A tryptophan, the largest of the side chains, sits on a β-strand of the urease accessory protein UreE. It marks a binding site that also includes two arginines, a patch rich in alanine, and several loops. The binder studied here is a helical minibinder of 81 residues.

Target sequence: MDIFDRLVPGGNADRTLTLSFERRCRSRQRVVLDDGSAALLALPRGTVLRDGDVPGSADGRTVCVRAAAETVSTAAHADPATLLRAAYHLGNRHVPVQIGPGWLRYLHDHVLDALCQGLGLAVAVAERPFEPEDGAYAGGGHHHGHGEATAHPHHDHD

Starting binder sequence: SDEDEGNLSESEKNMMRGYFRQAFDLAKAAQPGLSNKKLALMAAKASVKLMPGILGIPDDAEQRKAFREVFKKQVKKLLAQ

This is the structural model for those sequences.
């Protein structure tokens, strides 16, 4: 069983590993590669895997990460101020948000869709890769007194 | 529905229509002296550029053609008011 314990900068691989965002946040887990073979991710805690990242093993085996298609909502508006208001309210709810020119994307949720629509944004639901912003949602150990409360980010707390 | 609109879902077309209206309203507020025809064409052109990212689909010539057809209908509807 392969053990992937490092990222290979600029690396490439023929084998692939397709994971949702939630799983790409779990730096230590058992996985099944896209070819059906079992492997272990044993990356440093706090590592978030992105589409195109190349985990590697001590003996030089590699795998390329793919962001799985997920049910996402995209909220769009031509006015930057309206986008900023929506991003503020989503962030205040600890919602992971992907940001692009003229749009915000988040895991589909009827309540969040209604929030964005109420702010005037147009919302569409689709199956797409999801790559939200890094930030205060960093999983894994915070640097403060150990003993450790496991810092555990939650979407439902502000 | 229309073959010239590609495989865009009704949800995606609704998004595009909403975005176009927003872009037109902003252009009108910024340059109220321009004709509605000029403002609508400006909004449509700007909207086409952003649709690949907004819809999360590849940016290629066939997709841009489909986007232009959706927005062409919106411009016509707006100018017929």
């Amino acid at each position: 069983m392969d053990i992937f314990d490092r990222l290979v900068p600029g690396g490439n691989a023929d084998r692939t590993l397709t994971l949702s965002f939630e799983r790409r946040c779990r730096s230590r887990q058992r996985v099944v590669l896209d070819d059906g073979s079992a492997a272990l991710l044993a990356l440093p805690r706090g590592t978030v895997l992105r589409d195109g990242d190349v985990p590697g093993s001590a003996d030089g085996r590699t795998v390329c990460v793919r962001a799985a298609a997920e049910t996402v909502s995209t909220a769009a508006h031509a006015d930057p101020a309206t986008l900023l208001r929506a991003a503020y309210h989503l962030g205040n709810r600890h919602v992971p948000v992907q940001i692009g020119p003229g749009w915000l994307r988040y895991l589909h949720d009827h309540v969040l869709d209604a929030l964005c629509q109420g702010l005037g944004l147009a919302v569409a639901v689709a199956e797409r890769p999801f790559e939200p912003e890094d930030g205060a949602y960093a999983g894994g150990g915070h640097h403060h007194g150990h003993g450790e409360a496991t810092a555990h980010p939650h979407h439902d707390h502000d | 529905s229309d073959e010239d609109e590609g495989n865009l879902s009704e949800s995606e077309k609704n998004m595009m229509r909403g975005y176009f209206r927003q872009a037109f309203d902003l252009a009108k507020a910024a340059q109220p002296g321009l004709s509605n025809k000029k403002l609508a064409l400006m909004a449509a052109k700007a909207s086409v550029k952003l649709m690949p990212g907004i819809l999360g689909i590849p940016d290629d010539a066939e997709q841009r053609k489909a986007f232009r057809e959706v927005f062409k209908k919106q411009v016509k509807k707006l100018l017929a008011q």

All the structures are modelled, so read every effect on binding as a prediction rather than a measurement.

On the binder's first helix, Glu12 forms a salt bridge with target Arg128, Met15 lies across the alanine-rich patch, and Tyr19, Gln22 and Leu26 line up along the target's His77–Asp79 loop. At the end of the second helix, the binder backbone from Gly53 to Gly56 hydrogen-bonds to target Trp103, Arg105 and Arg128. Every mutation is in the binder, and each variant is compared with its parent, the best design up to that point.

## Variant 1: Tyr19Thr, Gln22Asn and Leu55Arg

With Tyr19Thr, Gln22Asn and Leu55Arg, the predicted affinity of the binder for the target falls sharply. In the parent, Tyr19 covers target Ala76, His77 and Ala78, Gln22 hydrogen-bonds to the target backbone at Ala78 and Gly120, and the Leu55 backbone bonds to target Arg128. The variant cannot be placed reliably. Shorter side chains may fail to reach the loops, and the new arginine may repel Arg128, but these effects cannot be separated.

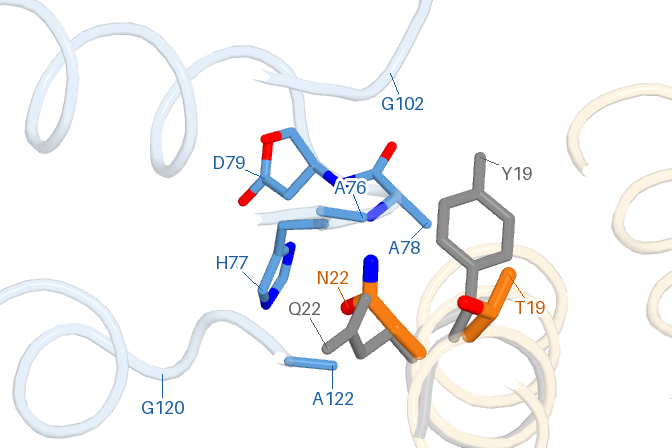
Tyr19Thr and Gln22Asn are laid onto the parent's pose, with old side chains gray, new ones orange, and target residues, including Ala76, His77, Ala78 and Gly120, blue. Here and below, any dashes link polar atoms that lie close in one sampled model; the discussion ignores those that don't recur across predictions.

## Variant 2: Gly53Ser

The prediction for Gly53Ser is affinity-neutral. The glycine backbone hydrogen-bonds to target Trp103 and Arg105. Serine keeps the bond to Trp103, adds another through its hydroxyl, and loses the one to Arg105. Elsewhere, binder Ser11 gains a bond to the backbone of target Val125. Gains and losses appear to balance, and the parent is retained.

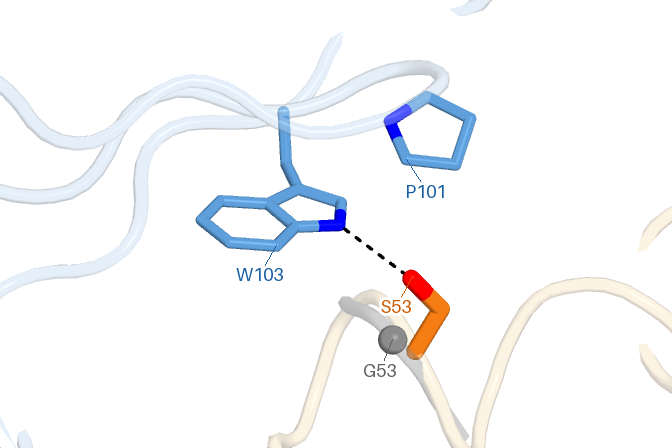
Gly53Ser is shown beside target Pro101 and Trp103.

## Variant 3: Gly53Phe

Under Gly53Phe, the computed affinity moves downward. No dependable model of the complex emerges, so the fate of the backbone bonds to target Trp103 and Arg105 is unknown. Since serine is tolerated here, the likely difficulty is fitting a bulky ring so near the tryptophan.

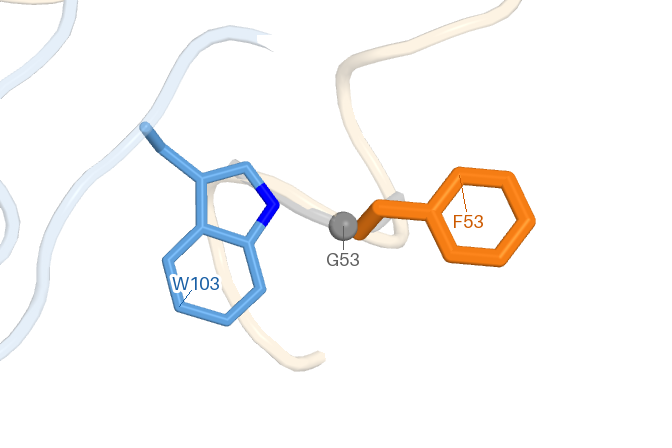
Gly53Phe is shown with target Trp103.

## Variant 4: Gly56Arg

With Gly56Arg, the modelled hold of the binder on the target loosens greatly. Gly56 lies in the loop after the second helix, where its backbone bonds to target Arg128. The variant's placement is uncertain. Arginine would bring positive charge toward target Arg105 and Arg128, and it may also resist a backbone turn that glycine makes easily.

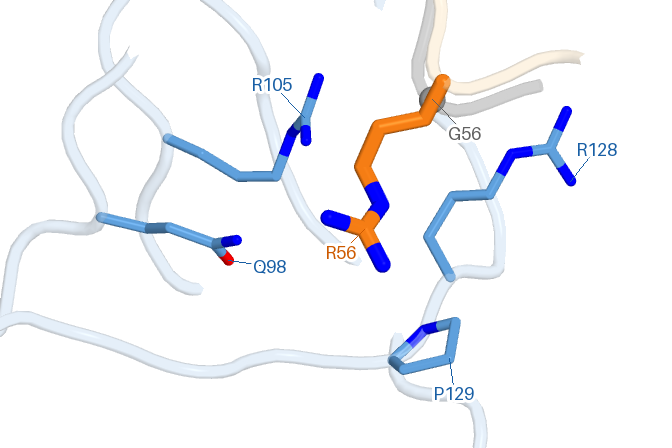
Gly56Arg appears among target Gln98, Arg105, Arg128 and Pro129.

## Variant 5: Tyr19Val, Gln22Asp and Leu50Arg

With Tyr19Val, Gln22Asp and Leu50Arg, predicted affinity falls steeply. The first two mutations replace residues that rest against the target's His77 loop, whereas Leu50 only grazes target Pro101. There is no trustworthy bound structure to inspect. Losing the aromatic ring and the glutamine amide is a plausible cause, though no single mutation can be blamed.

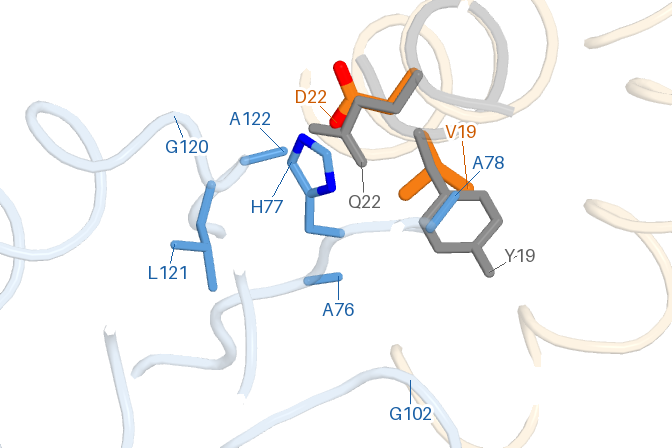
Tyr19Val and Gln22Asp are shown with target residues including Ala76, His77, Ala78 and Gly120.

## Variant 6: Met15Arg

The prediction for Met15Arg is strongly affinity-reducing. Methionine lies against target Ala76, Ala122, Val123 and Ala124, while the arginine variant settles into no clear binding mode. Burying a charge on this nonpolar patch would strip away its water without supplying a counter-charge, which probably explains the loss.

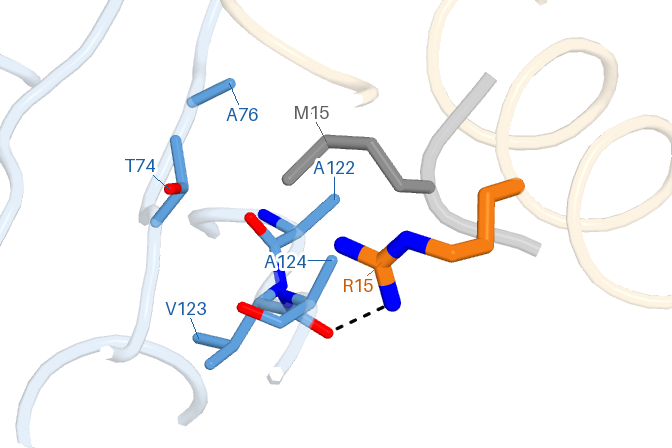
Met15Arg is shown over target Thr74, Ala76, Ala122, Val123 and Ala124.

## Variant 7: Gln22Ile

Under Gln22Ile, the expected affinity moves downward. Isoleucine keeps the contact with target His77 and also leans on Ala78, but it cannot make glutamine's hydrogen bonds to the target backbone at Ala78 and Gly120. Nonpolar contact seems a poor substitute for satisfying the polar backbone groups of these loops.

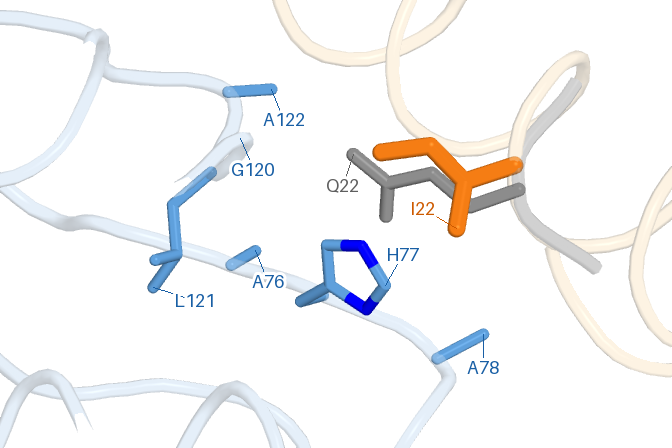
Gln22Ile appears with target residues including His77, Ala78 and Gly120.

## Variant 8: Met15Leu

With Met15Leu, the binder's predicted hold on the target tightens. Leucine touches the same target residues as methionine: Ala76, Ala122, Val123 and Ala124. One helical turn away, binder Ser11 now meets target Ala124 and hydrogen-bonds to the backbone of Val125. Leucine has fewer rotatable bonds than methionine, so it may cover the patch while giving up less freedom. This variant becomes the parent.

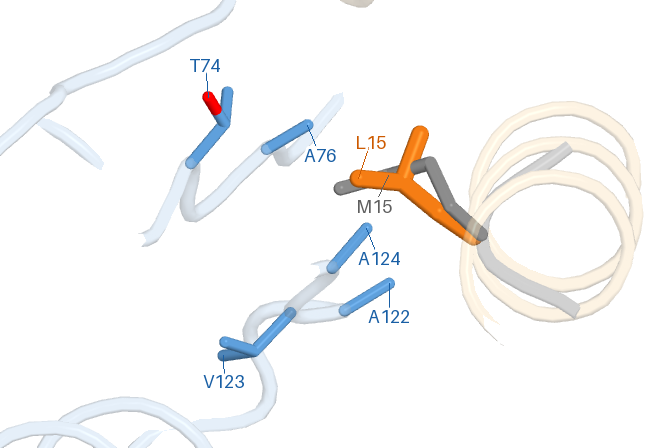
Met15Leu is shown against target Thr74, Ala76 and Ala122 through Ala124.

## Variant 9: Leu50Lys

With Leu50Lys, the computed affinity rises. Both side chains, on the second helix, merely brush target Pro101, and binder Gly53 loses its backbone bond to target Arg105, so the contacts do not explain the gain. Lysine may simply suit a position at the rim of the interface, near water. Leu50Lys joins Met15Leu in the parent.

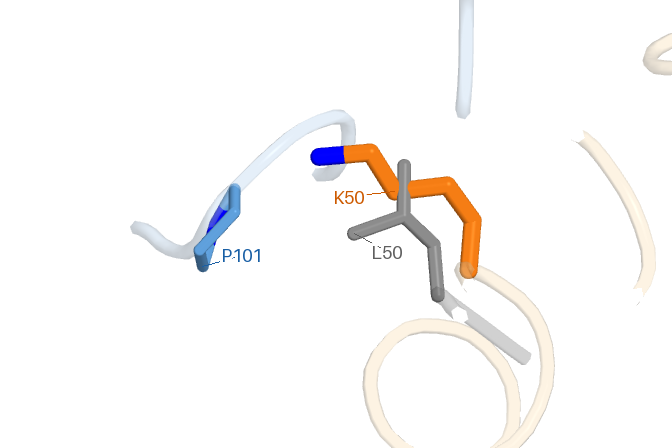
Leu50Lys is shown near target Pro101.

## Variant 10: Leu26Val

Leu26Val is modelled as affinity-neutral. Valine, although shorter, reaches target Ala78 and Asp79 just as leucine does. This end of the interface appears to allow some latitude in side-chain size. The parent keeps its leucine.

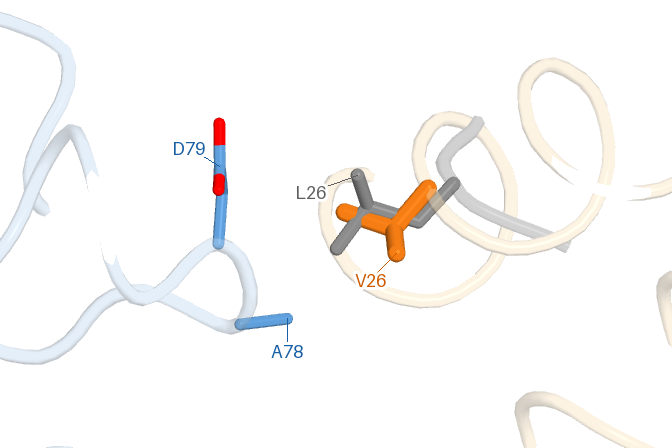
Leu26Val appears beside target Ala78 and Asp79.

## Variant 11: Leu15Met

Under Leu15Met, predicted affinity moves downward. Methionine contacts the same target patch of Ala76 and Ala122 through Ala124, and binder Gly53 recovers its bond to target Arg105. The reversal supports the preference for leucine, now with Lys50 present, and illustrates that side chains with identical neighbours need not fit equally well.

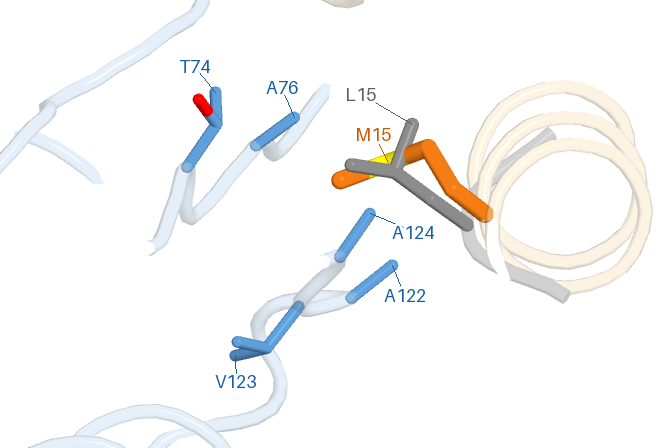
Leu15Met is shown over target Thr74, Ala76 and Ala122 through Ala124.

## Variant 12: Gln22Val

With Gln22Val, the binder's modelled hold loosens. Valine rests on target His77 and Ala78 but gives up the hydrogen bonds to the target backbone. The bond from binder Gly53 to target Arg105 returns without making up the difference. Valine and isoleucine both lack the amide, and both are β-branched, which tends to strain a helix; either feature could contribute.

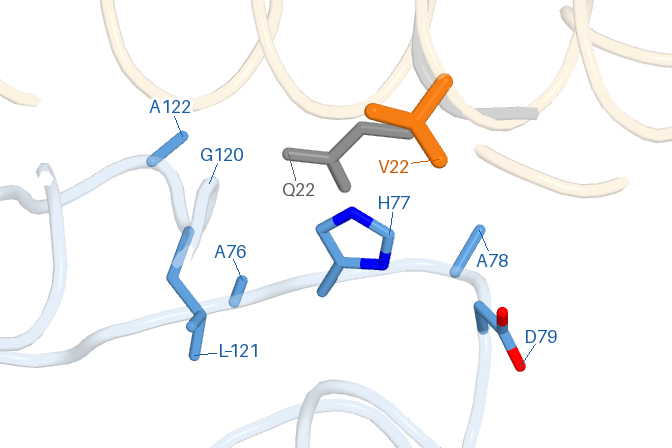
Gln22Val is shown with target residues including His77, Ala78 and Gly120.

## Variant 13: Tyr19Ile

With Tyr19Ile, the expected affinity falls sharply. Isoleucine still touches target Ala76 and His77 but no longer reaches Ala78. Binder Leu15 also loses contact with target Ala76, although Gly53 regains its bond to target Arg105. The broad tyrosine ring probably both spans the loop and helps seat the neighbouring leucine. This single mutation suggests that losing Tyr19 contributes to the outcomes of variants 1 and 5.

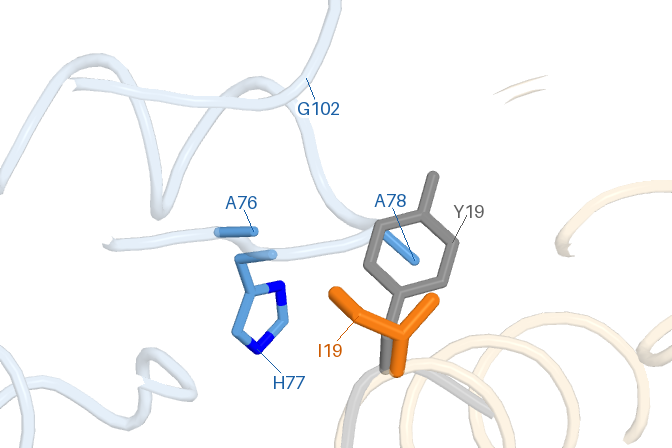
Tyr19Ile appears with target Ala76, His77, Ala78 and Gly102.

## Variant 14: Asp4Gly, Leu8Phe and Gly53Ser

The prediction for Asp4Gly, Leu8Phe and Gly53Ser together is affinity-neutral. Positions 4 and 8, in the binder's opening loop, make no lasting contact with the target before or after mutation. Ser53 again adds a side-chain hydrogen bond to target Trp103, and binder Gln22 gains one to the backbone of target Ala76. Extra hydrogen bonds may bring little when they replace bonds to water. None of these mutations is carried forward from this variant.

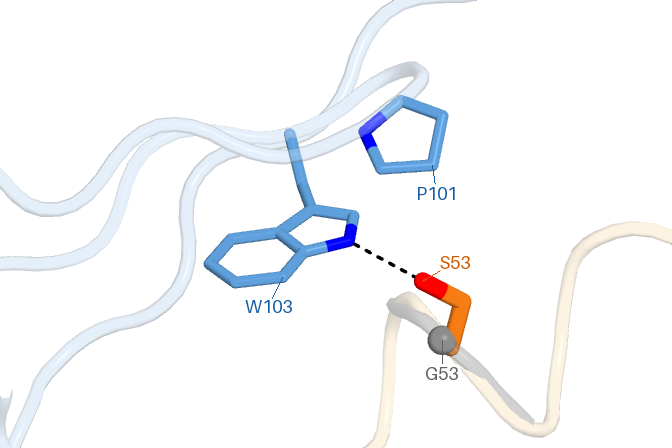
Gly53Ser is shown next to target Pro101 and Trp103.

## Variant 15: Ala30Lys, Gly53Ser and Glu69Ala

Under Ala30Lys, Gly53Ser and Glu69Ala, the computed affinity moves upward. Serine adds its hydroxyl bond to target Trp103, as it does in two neutral variants. Position 30 on the first helix and position 69 on the third have no persistent target contact in either form, so contacts alone do not account for the gain. Those two mutations make the binder more positive, which might suit a target that is acidic overall, but neither is tested alone. All three pass into the parent.

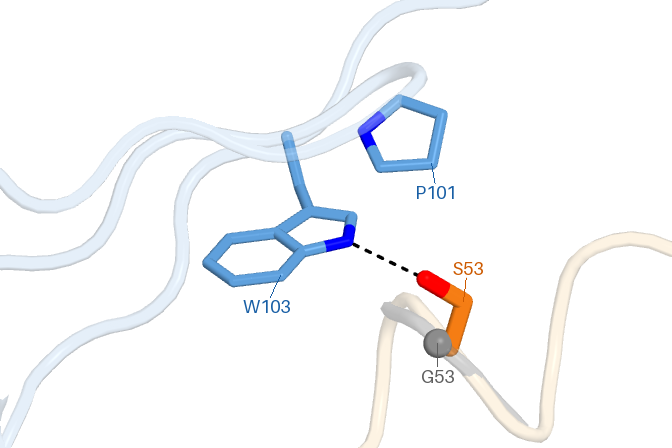
Gly53Ser appears with target Pro101 and Trp103.

## Variant 16: Gly18Ala

With Gly18Ala, the binder's predicted hold loosens. Either residue makes only glancing contact with target Ala122. Binder Ser11 picks up contact with target Ala124, but Gln22 loses its hydrogen bond to the backbone of target Gly120. The added methyl group may nudge the first helix enough to disturb the glutamine one turn away.

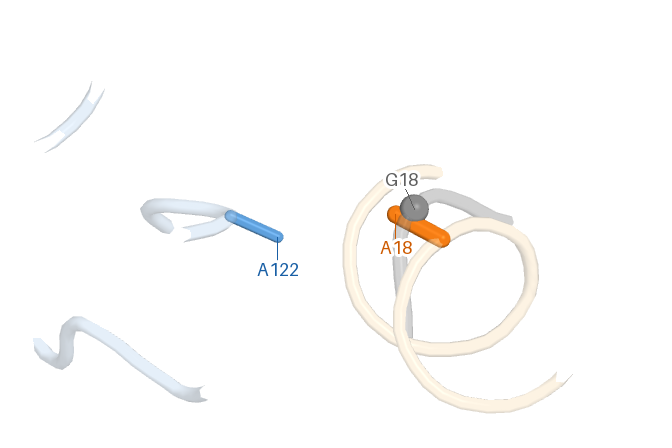
Gly18Ala is shown beside target Ala122.

## Variant 17: Lys13Arg, Leu15Met and Lys30Glu

With Lys13Arg, Leu15Met and Lys30Glu, the modelled affinity falls. Positions 13 and 30 remain without stable target contacts. Met15 keeps target Ala122, Val123 and Ala124 but misses Ala76, which leucine reaches. This agrees with the earlier comparisons at position 15, although the other mutations, notably the charge reversal at 30, may share responsibility. The parent is retained.

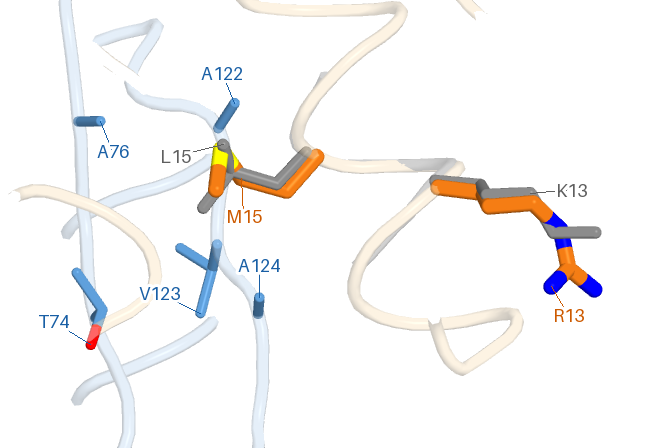
Leu15Met and Lys13Arg are shown with target Thr74, Ala76 and Ala122 through Ala124.

## What UreE asks of a binder

The best design overall is variant 15, which carries Met15Leu, Ala30Lys, Leu50Lys, Gly53Ser and Glu69Ala. It is predicted to bind far better than the starting design, and its interface is modelled with confidence.

Final binder sequence: SDEDEGNLSESEKNLMRGYFRQAFDLAKAKQPGLSNKKLALMAAKASVKKMPSILGIPDDAEQRKAFRAVFKKQVKKLLAQ

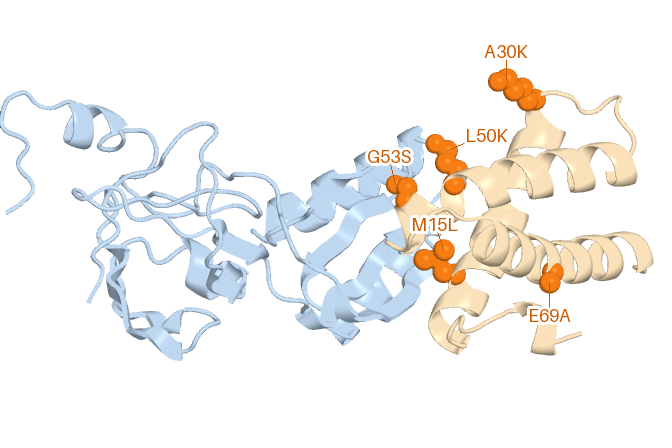
The final complex shows the target in pale blue and the binder in pale orange, with side chains that differ from the start as orange spheres.

The predictions favor an interface carried by binder positions 15, 19 and 22. Position 15 needs a nonpolar side chain for the target's alanine-rich patch, with leucine preferred to methionine. Position 19 is best served by tyrosine, whose ring spans target Ala76 to Ala78. Position 22 favors glutamine, whose amide bonds to the target backbone at Ala76, Ala78 and Gly120 in the final model. Nearby, glycine is preferred to alanine at 18, and either leucine or valine serves at 26.

A second group of contacts surrounds the target's tryptophan and arginines. Binder Ile54 rests on target Ala76 and Trp103, and binder Glu12 pairs with target Arg128, though neither binder residue is varied here. The binder backbone from 53 to 56 supplies hydrogen bonds, and the predictions favor small residues at its ends: glycine or serine at 53, and glycine at 56. At the rim, lysine is preferred to leucine at 50, while Lys30 and Ala69 are supported only in combination with Ser53.

The changes to avoid, according to the predictions, are arginine at 15 or 56, a bulky ring at 53, and β-branched residues in place of Tyr19 or Gln22.